# Improving a Minibinder Against an M23 Family Metallopeptidase

The target is an M23 family metallopeptidase from Bacteria. Every structure and outcome below was computed: a structure prediction model's view of the interface, not a laboratory assay, decided how each variant fared.

Target sequence: MSASLGLGQLPSSGSAPTPKPALVTPRTDASPGKGAWPLSPRPRVVRGFAPPSVRWKAGHRGVDLSGRAGRAVLNAKAGTVTFAGKIAGKGVVVVDIGSGLRVTYEPVAASVKVGQKVKTGQPLGSLLLGQSHCFPGACLHWGLIRGERYLNPLQLVGYLPVRLLPLP

Starting binder sequence, the first parent: QNNINGGEPVSEEELEELMKNSPKGLVDLYYKDGKLKLKNKITGEIKEFPPDFTIDYIIDDMMRVASEAYKAAQALKAAAEAAQQ

## The N-terminal loop, strand 3 and the Trp56 contacts

The first candidate carried two swaps: valine in place of Ile4, in the binder's N-terminal loop, and asparagine in place of Lys47, in its third strand. With both in place, the binder was predicted to match the running best, so the parent stayed as it was. Ile4 had made no lasting contact with the target, while Val4 grazed the target's Arg47 and Gly59. Lys47 had only brushed the target's Glu148, and Asn47 lost even that. The binder also settled in a shifted pose. Both positions probably sat too near the edge for such small changes to matter much.

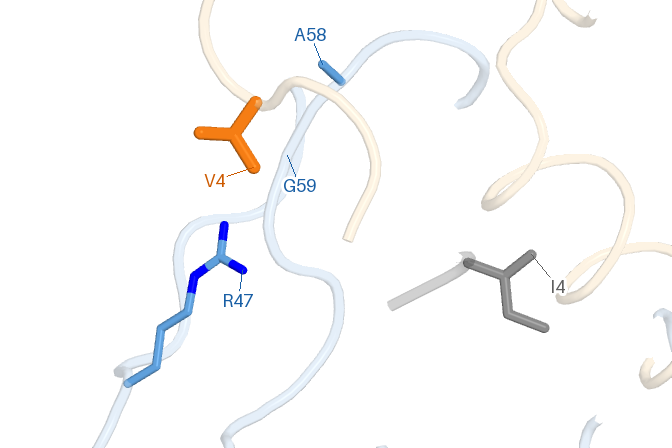
Valine in place of Ile4, with the old binder laid onto the new pose: old side chain gray, new one orange, and the target's Arg47, Ala58 and Gly59 blue. Throughout, dashed lines are the polar contacts of just the one model drawn; the text goes by what most predictions agree on, which may be fewer bonds.

The next candidate put valine in place of Asp52, in the loop before helix 2, and phenylalanine in place of Met63, in the middle of that helix. This double variant bound the target far worse, probably, and the parent was kept. In the parent, Asp52 hydrogen-bonded to the target's Trp56 and formed a salt bridge with its Lys57, while Met63 lay against Ile87, Val92, Val94 and Thr104. The model could not place the variant reliably, so its new contacts are unknown. Valine cannot pair with a lysine's charge, which may have contributed, but the two swaps were not separated.

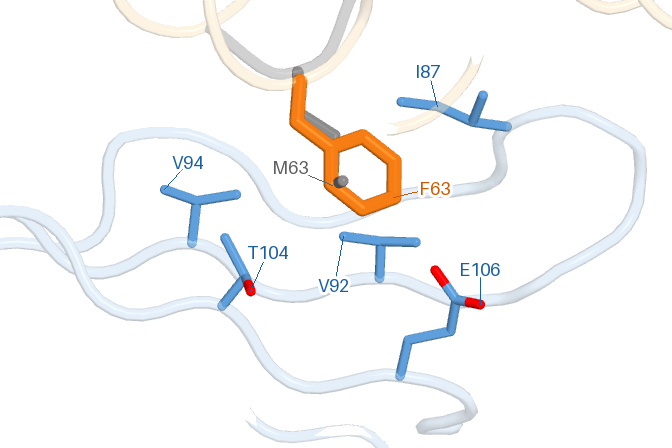
Phenylalanine in place of Met63, with the target's Ile87, Val92, Val94, Thr104 and Glu106.

Then came a single swap, leucine in place of Tyr57, near the start of helix 2. What it produced, where the target is concerned, was weaker binding, according to the prediction, and the parent remained. Tyr57 had rested against the target's Arg55 and Trp56. With leucine the model gave no trustworthy placement, so there are no new contacts to compare. Leucine is greasy but not aromatic, and an aromatic ring may be what suited this tryptophan and arginine.

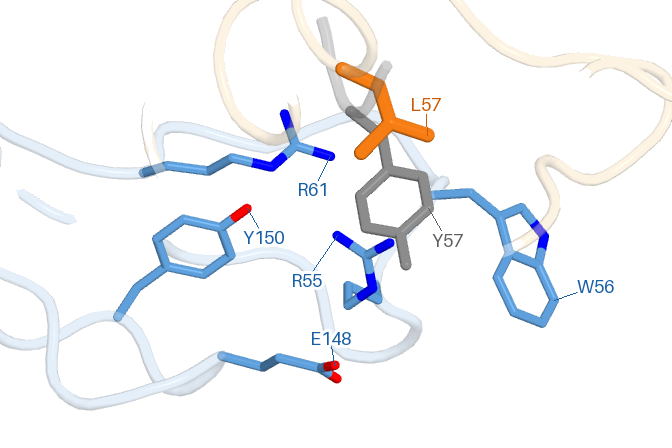
Leucine in place of Tyr57, with the target's Arg55, Trp56, Arg61, Glu148 and Tyr150.

Another candidate combined serine in place of Thr54, in the loop before helix 2, with asparagine in place of Lys71, far along that helix. Predicted binding to the target after the two swaps was reduced, tentatively, and neither was kept. Thr54 had bonded to Trp56 backbone to backbone, its side chain had added a hydrogen bond to the same residue's backbone, and it had also lain against Lys57 and Ala58. Lys71 had touched Thr82 and formed a salt bridge with Asp96. The variant's pose was too uncertain to show what survived. Asparagine has no charge to offer Asp96, a plausible cost, though serine's share cannot be told apart.

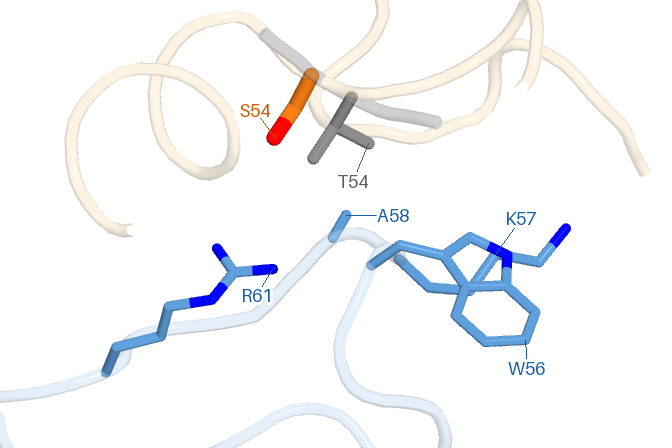
Serine in place of Thr54, with the target's Trp56, Lys57, Ala58 and Arg61.

Position 52 was then revisited, with tryptophan in place of Asp52 alongside glycine in place of Asn5 in the N-terminal loop. Seemingly, this variant's affinity for the target was lower than that of the running best, and the parent stood. Asn5 had no lasting contact to lose, whereas Asp52 again had its hydrogen bond to Trp56 and its salt bridge with Lys57 at stake. Once more the model settled on no dependable pose. Tryptophan is large but uncharged, so the loss of the negative charge facing Lys57 may have hurt, although the pairing leaves this unproven.

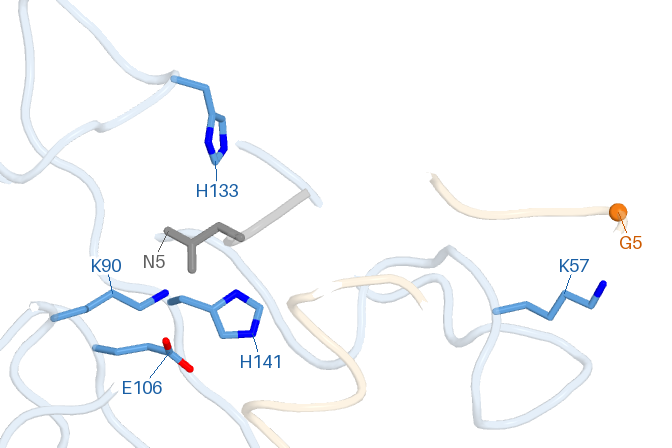
Glycine in place of Asn5, with the variant laid onto the earlier design's pose and the target's Lys57, Lys90, Glu106, His133 and His141 drawn.

The candidate after that placed aspartate in place of Gly7, in the N-terminal loop, and alanine in place of Phe53, beside Asp52. The predicted binding verdict with both in the binder: improved. Both swaps were carried forward into a new parent. Gly7 had made no lasting contact, while Asp7 lay against the target's Ala58. At position 53, the large phenylalanine had only skimmed Trp56, and the small alanine did the same. Aspartate may have helped simply by supplying a side chain where glycine had none, but the two swaps were never tested apart.

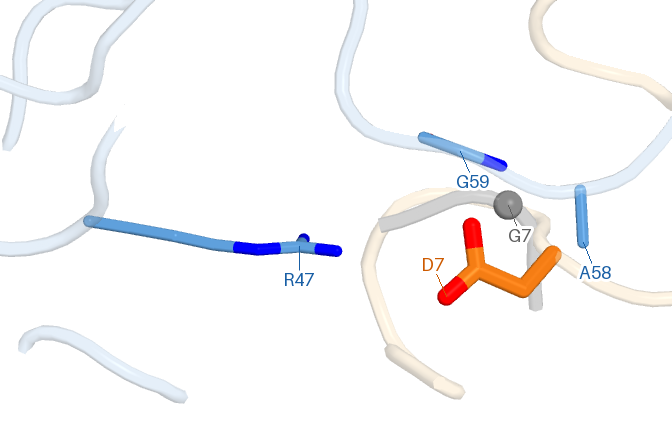
Aspartate in place of Gly7, with the target's Arg47, Ala58 and Gly59.

## Helix 2 beside Glu148

Attention moved to the middle of helix 2, with lysine in place of Arg64. With this swap, the binder was predicted to underperform the running best, and arginine stayed. Arg64 had touched the target's Arg102 and Glu148. Lys64 touched both as well, and gained a salt bridge with Glu148. The neighboring binder residue Asp61 also no longer sat close to Glu148, a like charge. On paper these contacts look no poorer than before, so they do not explain the result.

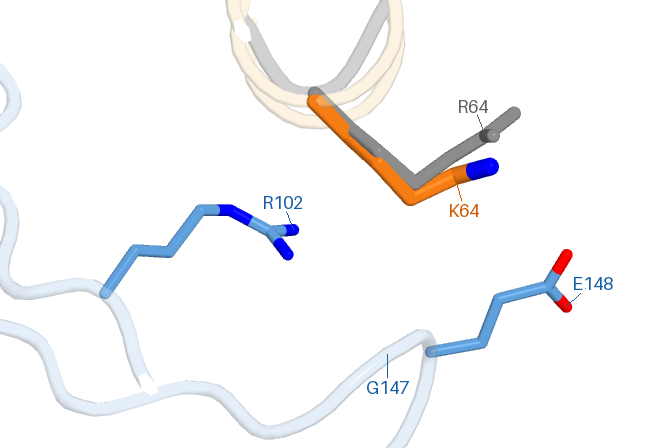
Lysine in place of Arg64, with the target's Arg102, Gly147 and Glu148.

The same position was tried with isoleucine in place of Arg64. This variant bound the target about equally well, probably, so the parent was not replaced. Ile64 left Arg102 and Glu148 and leaned on the target's Ile145 instead. Elsewhere, the binder's Lys47 formed a salt bridge with Glu148, Tyr57 reached Arg61, Ile59 reached Ala88, and Asp61 moved out of Glu148's way. Against that, Asp60 lost its hydrogen bond to Tyr150. The gains and losses may simply have balanced.

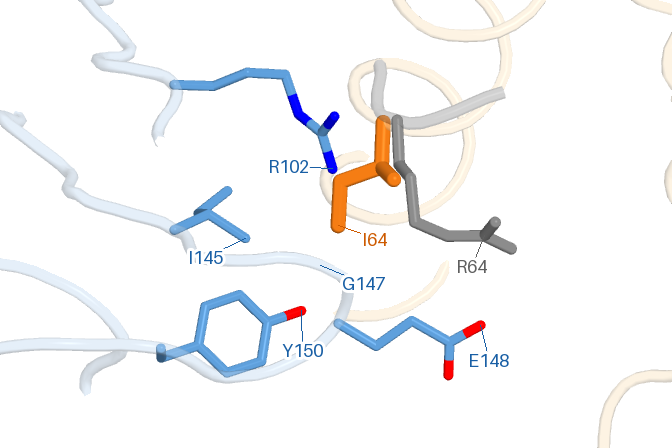
Isoleucine in place of Arg64, with the target's Arg102, Ile145, Gly147, Glu148 and Tyr150.

One turn earlier on helix 2, the next candidate had glutamine in place of Asp61. What it produced, where the target is concerned, was tighter binding, by the model's estimate, and Gln61 joined the parent. Asp61 had sat near the target's Glu148, negative beside negative. Gln61 lightly touched Glu148 and Tyr150 without a charge of its own. Nearby, Tyr57 and Asp60 now rested against the target's Arg61, and Ile59 against Ala88. Relief from the repulsion between like charges is a likely reason.

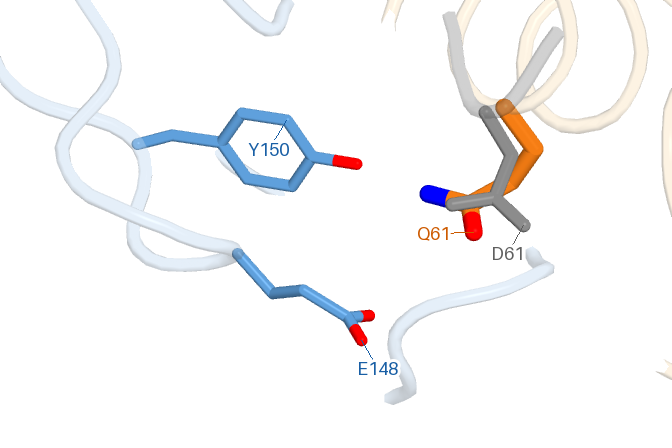
Glutamine in place of Asp61, with the target's Glu148 and Tyr150.

## Helix 2 over the target's strands

Met63 came up again, this time alone, with lysine in its place. Predicted binding to the target after the swap was greatly reduced, tentatively, and methionine was retained. Met63 had lain against Ile87, Val92, Val94 and Thr104. Lys63 kept only Ile87 and Val92, though it gained a salt bridge with the target's Glu106. That new pairing apparently did not repay the cost of setting a charged side chain among greasy ones.

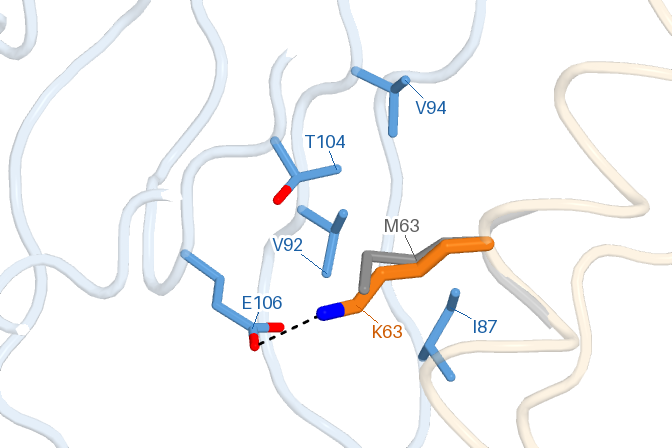
Lysine in place of Met63, with the target's Ile87, Val92, Val94, Thr104 and Glu106.

Further along the helix, a candidate paired phenylalanine in place of Tyr70 with methionine in place of Ala73. Seemingly, its affinity for the target was the same as that of the running best, so the parent carried on unchanged. Tyr70 had sat against the target's Thr82, Val114 and Gly115, and Phe70 touched all three as well. Neither Ala73 nor Met73 made lasting contact. The aromatic ring common to both residues may be what counts at position 70, with the hydroxyl adding little.

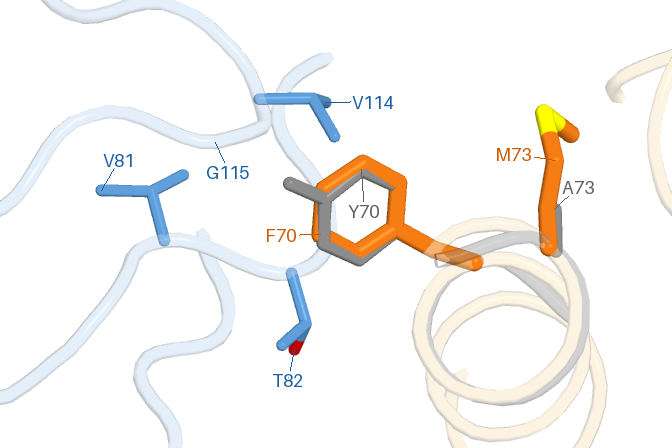
Phenylalanine in place of Tyr70 and methionine in place of Ala73, with the target's Val81, Thr82, Val114 and Gly115.

Next, phenylalanine took the place of Leu18, on helix 1, and valine the place of Met63. The predicted binding verdict for this pair in the binder: steady. The parent was left alone. Phe18 met the target's Ala88 just as Leu18 had. Val63 held on to Ile87 and Val92 but gave up Val94 and Thr104. Since both new residues were still greasy, the surface they faced probably remained reasonably well matched.

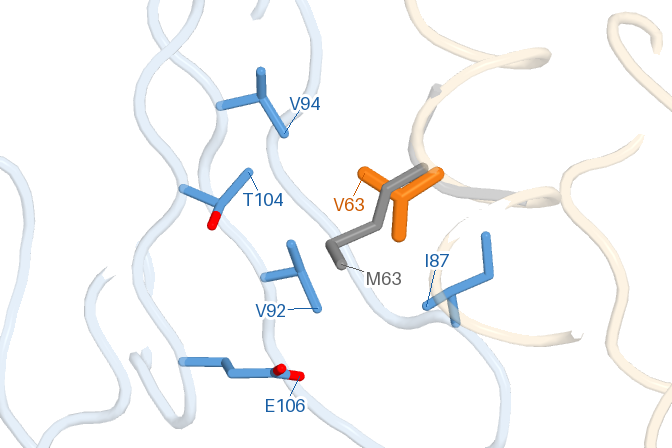
Valine in place of Met63, with the target's Ile87, Val92, Val94, Thr104 and Glu106.

## The Phe83 and Ala88 side, and Lys71

This candidate brought glutamate in place of Pro23, in the loop after helix 1, and histidine in place of Ile59, on helix 2. With both in place, the binder was predicted to fall far short of the running best, and neither was adopted. Pro23 had covered the target's Phe83, a contact Glu23 lost. Ile59 had lain against Ile87 and Ala88, while His59 kept Ile87, dropped Ala88, and picked up Lys90 and a hydrogen bond to Glu106. Polar side chains probably suited these greasy neighbors poorly, but the shares of the two swaps are unknown.

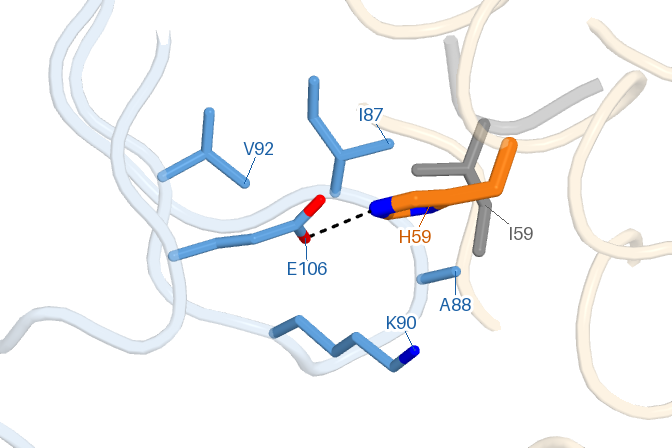
Histidine in place of Ile59, with the target's Ile87, Ala88, Lys90, Val92 and Glu106.

Two more helix 2 positions changed together, with proline in place of Asp56 and tyrosine in place of Lys71. This variant bound the target far worse, probably, and the parent was kept. Position 56 grazed the target's Arg61 before and after. Tyr71 still touched Thr82 and hydrogen-bonded to Asp96, but lacked lysine's positive charge for a salt bridge. The pose also shifted: Tyr57 and Asp60 left Arg61, and Ile59 left Ala88, while Asp60 gained a salt bridge with Arg102 and Ser67 moved against Thr82. Those losses may outweigh the gains, though neither swap can be singled out.

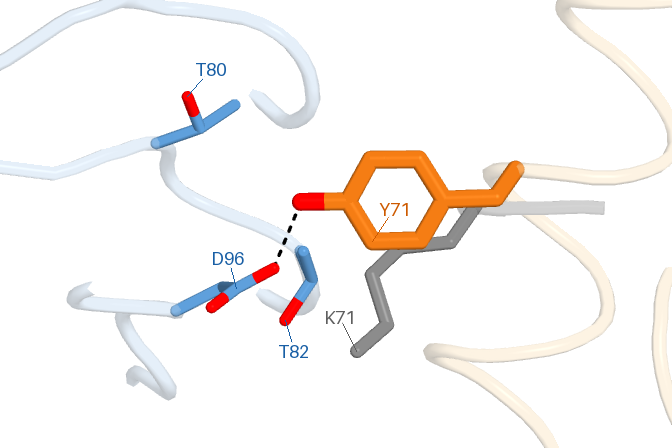
Tyrosine in place of Lys71, with the target's Thr80, Thr82 and Asp96.

Pro23 was then tested alone, with isoleucine in its place. What this produced, where the target is concerned, was unaltered binding, as far as the model could tell, and proline stayed. Ile23 still covered Phe83 and added Ile87, but the binder's Met63 lost its own contact with Ile87. One greasy contact seems to have been traded for another.

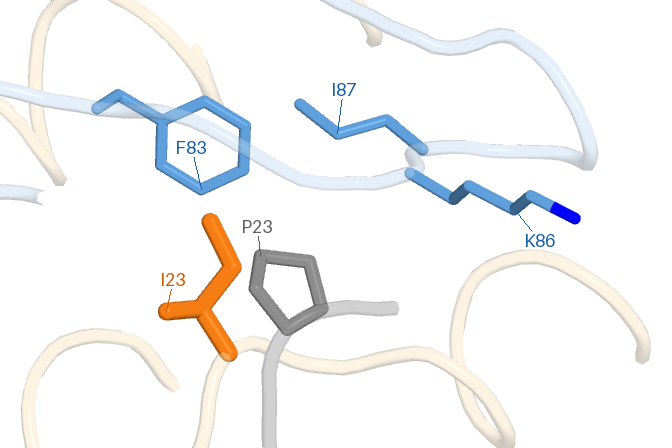
Isoleucine in place of Pro23, with the target's Phe83, Lys86 and Ile87.

A further candidate joined isoleucine in place of Leu18, on helix 1, with alanine in place of Ile55, at the start of helix 2. Predicted binding to the target after these swaps was improved, tentatively, and both entered the parent. Ile18 touched Ala88 more lightly than Leu18 had, and position 55 made no lasting contact either way. The gains lay elsewhere: the binder's Asn21 came to rest against Ala88 and Gly89, and Asp7 hydrogen-bonded to the backbone of Ala58. Those contacts may account for the improvement, but not which swap brought them about.

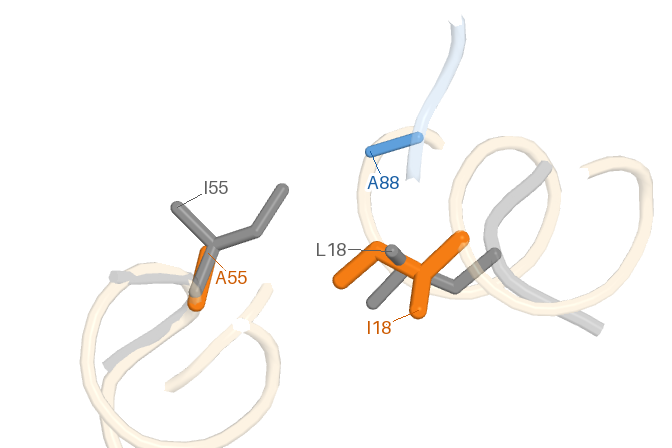
Isoleucine in place of Leu18 and alanine in place of Ile55, with the target's Ala88.

## The best design

That parent was the overall best, predicted to bind far better than the starting design. It carried Asp7, Ile18, Ala53, Ala55 and Gln61.

Final binder sequence: QNNINGDEPVSEEELEEIMKNSPKGLVDLYYKDGKLKLKNKITGEIKEFPPDATADYIIDQMMRVASEAYKAAQALKAAAEAAQQ

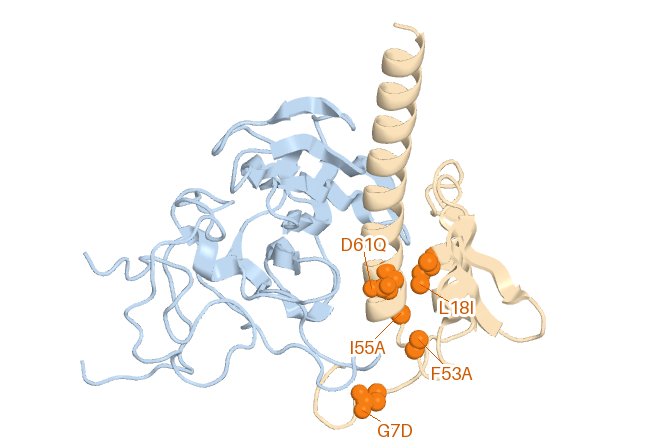
The whole final complex, target pale blue and binder pale orange, with the side chains that differ from the start shown as orange spheres.

## What this target wants from a binder

The predictions favor a binder that meets three kinds of surface. Around the target's Trp56 and Lys57, they favor an aromatic residue at position 57, where leucine alone did worse. An acid at 52 looks valuable too, since both uncharged replacements fell short, though each came with a second swap. Thr54 contributes bonds to Trp56, and Asp7 adds contacts with Lys57 and Ala58.

Over Ile87, Val92 and their neighbors, position 63 wants a greasy side chain. Lysine there was costly, even with a salt bridge to Glu106, while valine was tolerated alongside a change at 18. Position 23 accepted proline or isoleucine against Phe83. Glutamate at 23 and histidine at 59 failed together, so polar groups on this patch are a risk rather than a proven fault. At 70, a phenylalanine or tyrosine ring appears to serve.

Near charged residues, the sign of the charge matters. An acid at 61, close to Glu148, is best avoided, and neutral glutamine was favored. Lys71 pairs with Asp96, and both variants that replaced it did worse, each with a partner swap. Position 64 is less clear: isoleucine matched arginine, yet lysine did worse, so positive charge alone is not the answer there.

Finally, residues with little contact of their own, such as those at 53 and 55, can be made smaller in designs that are predicted to improve, although their separate effects remain unknown.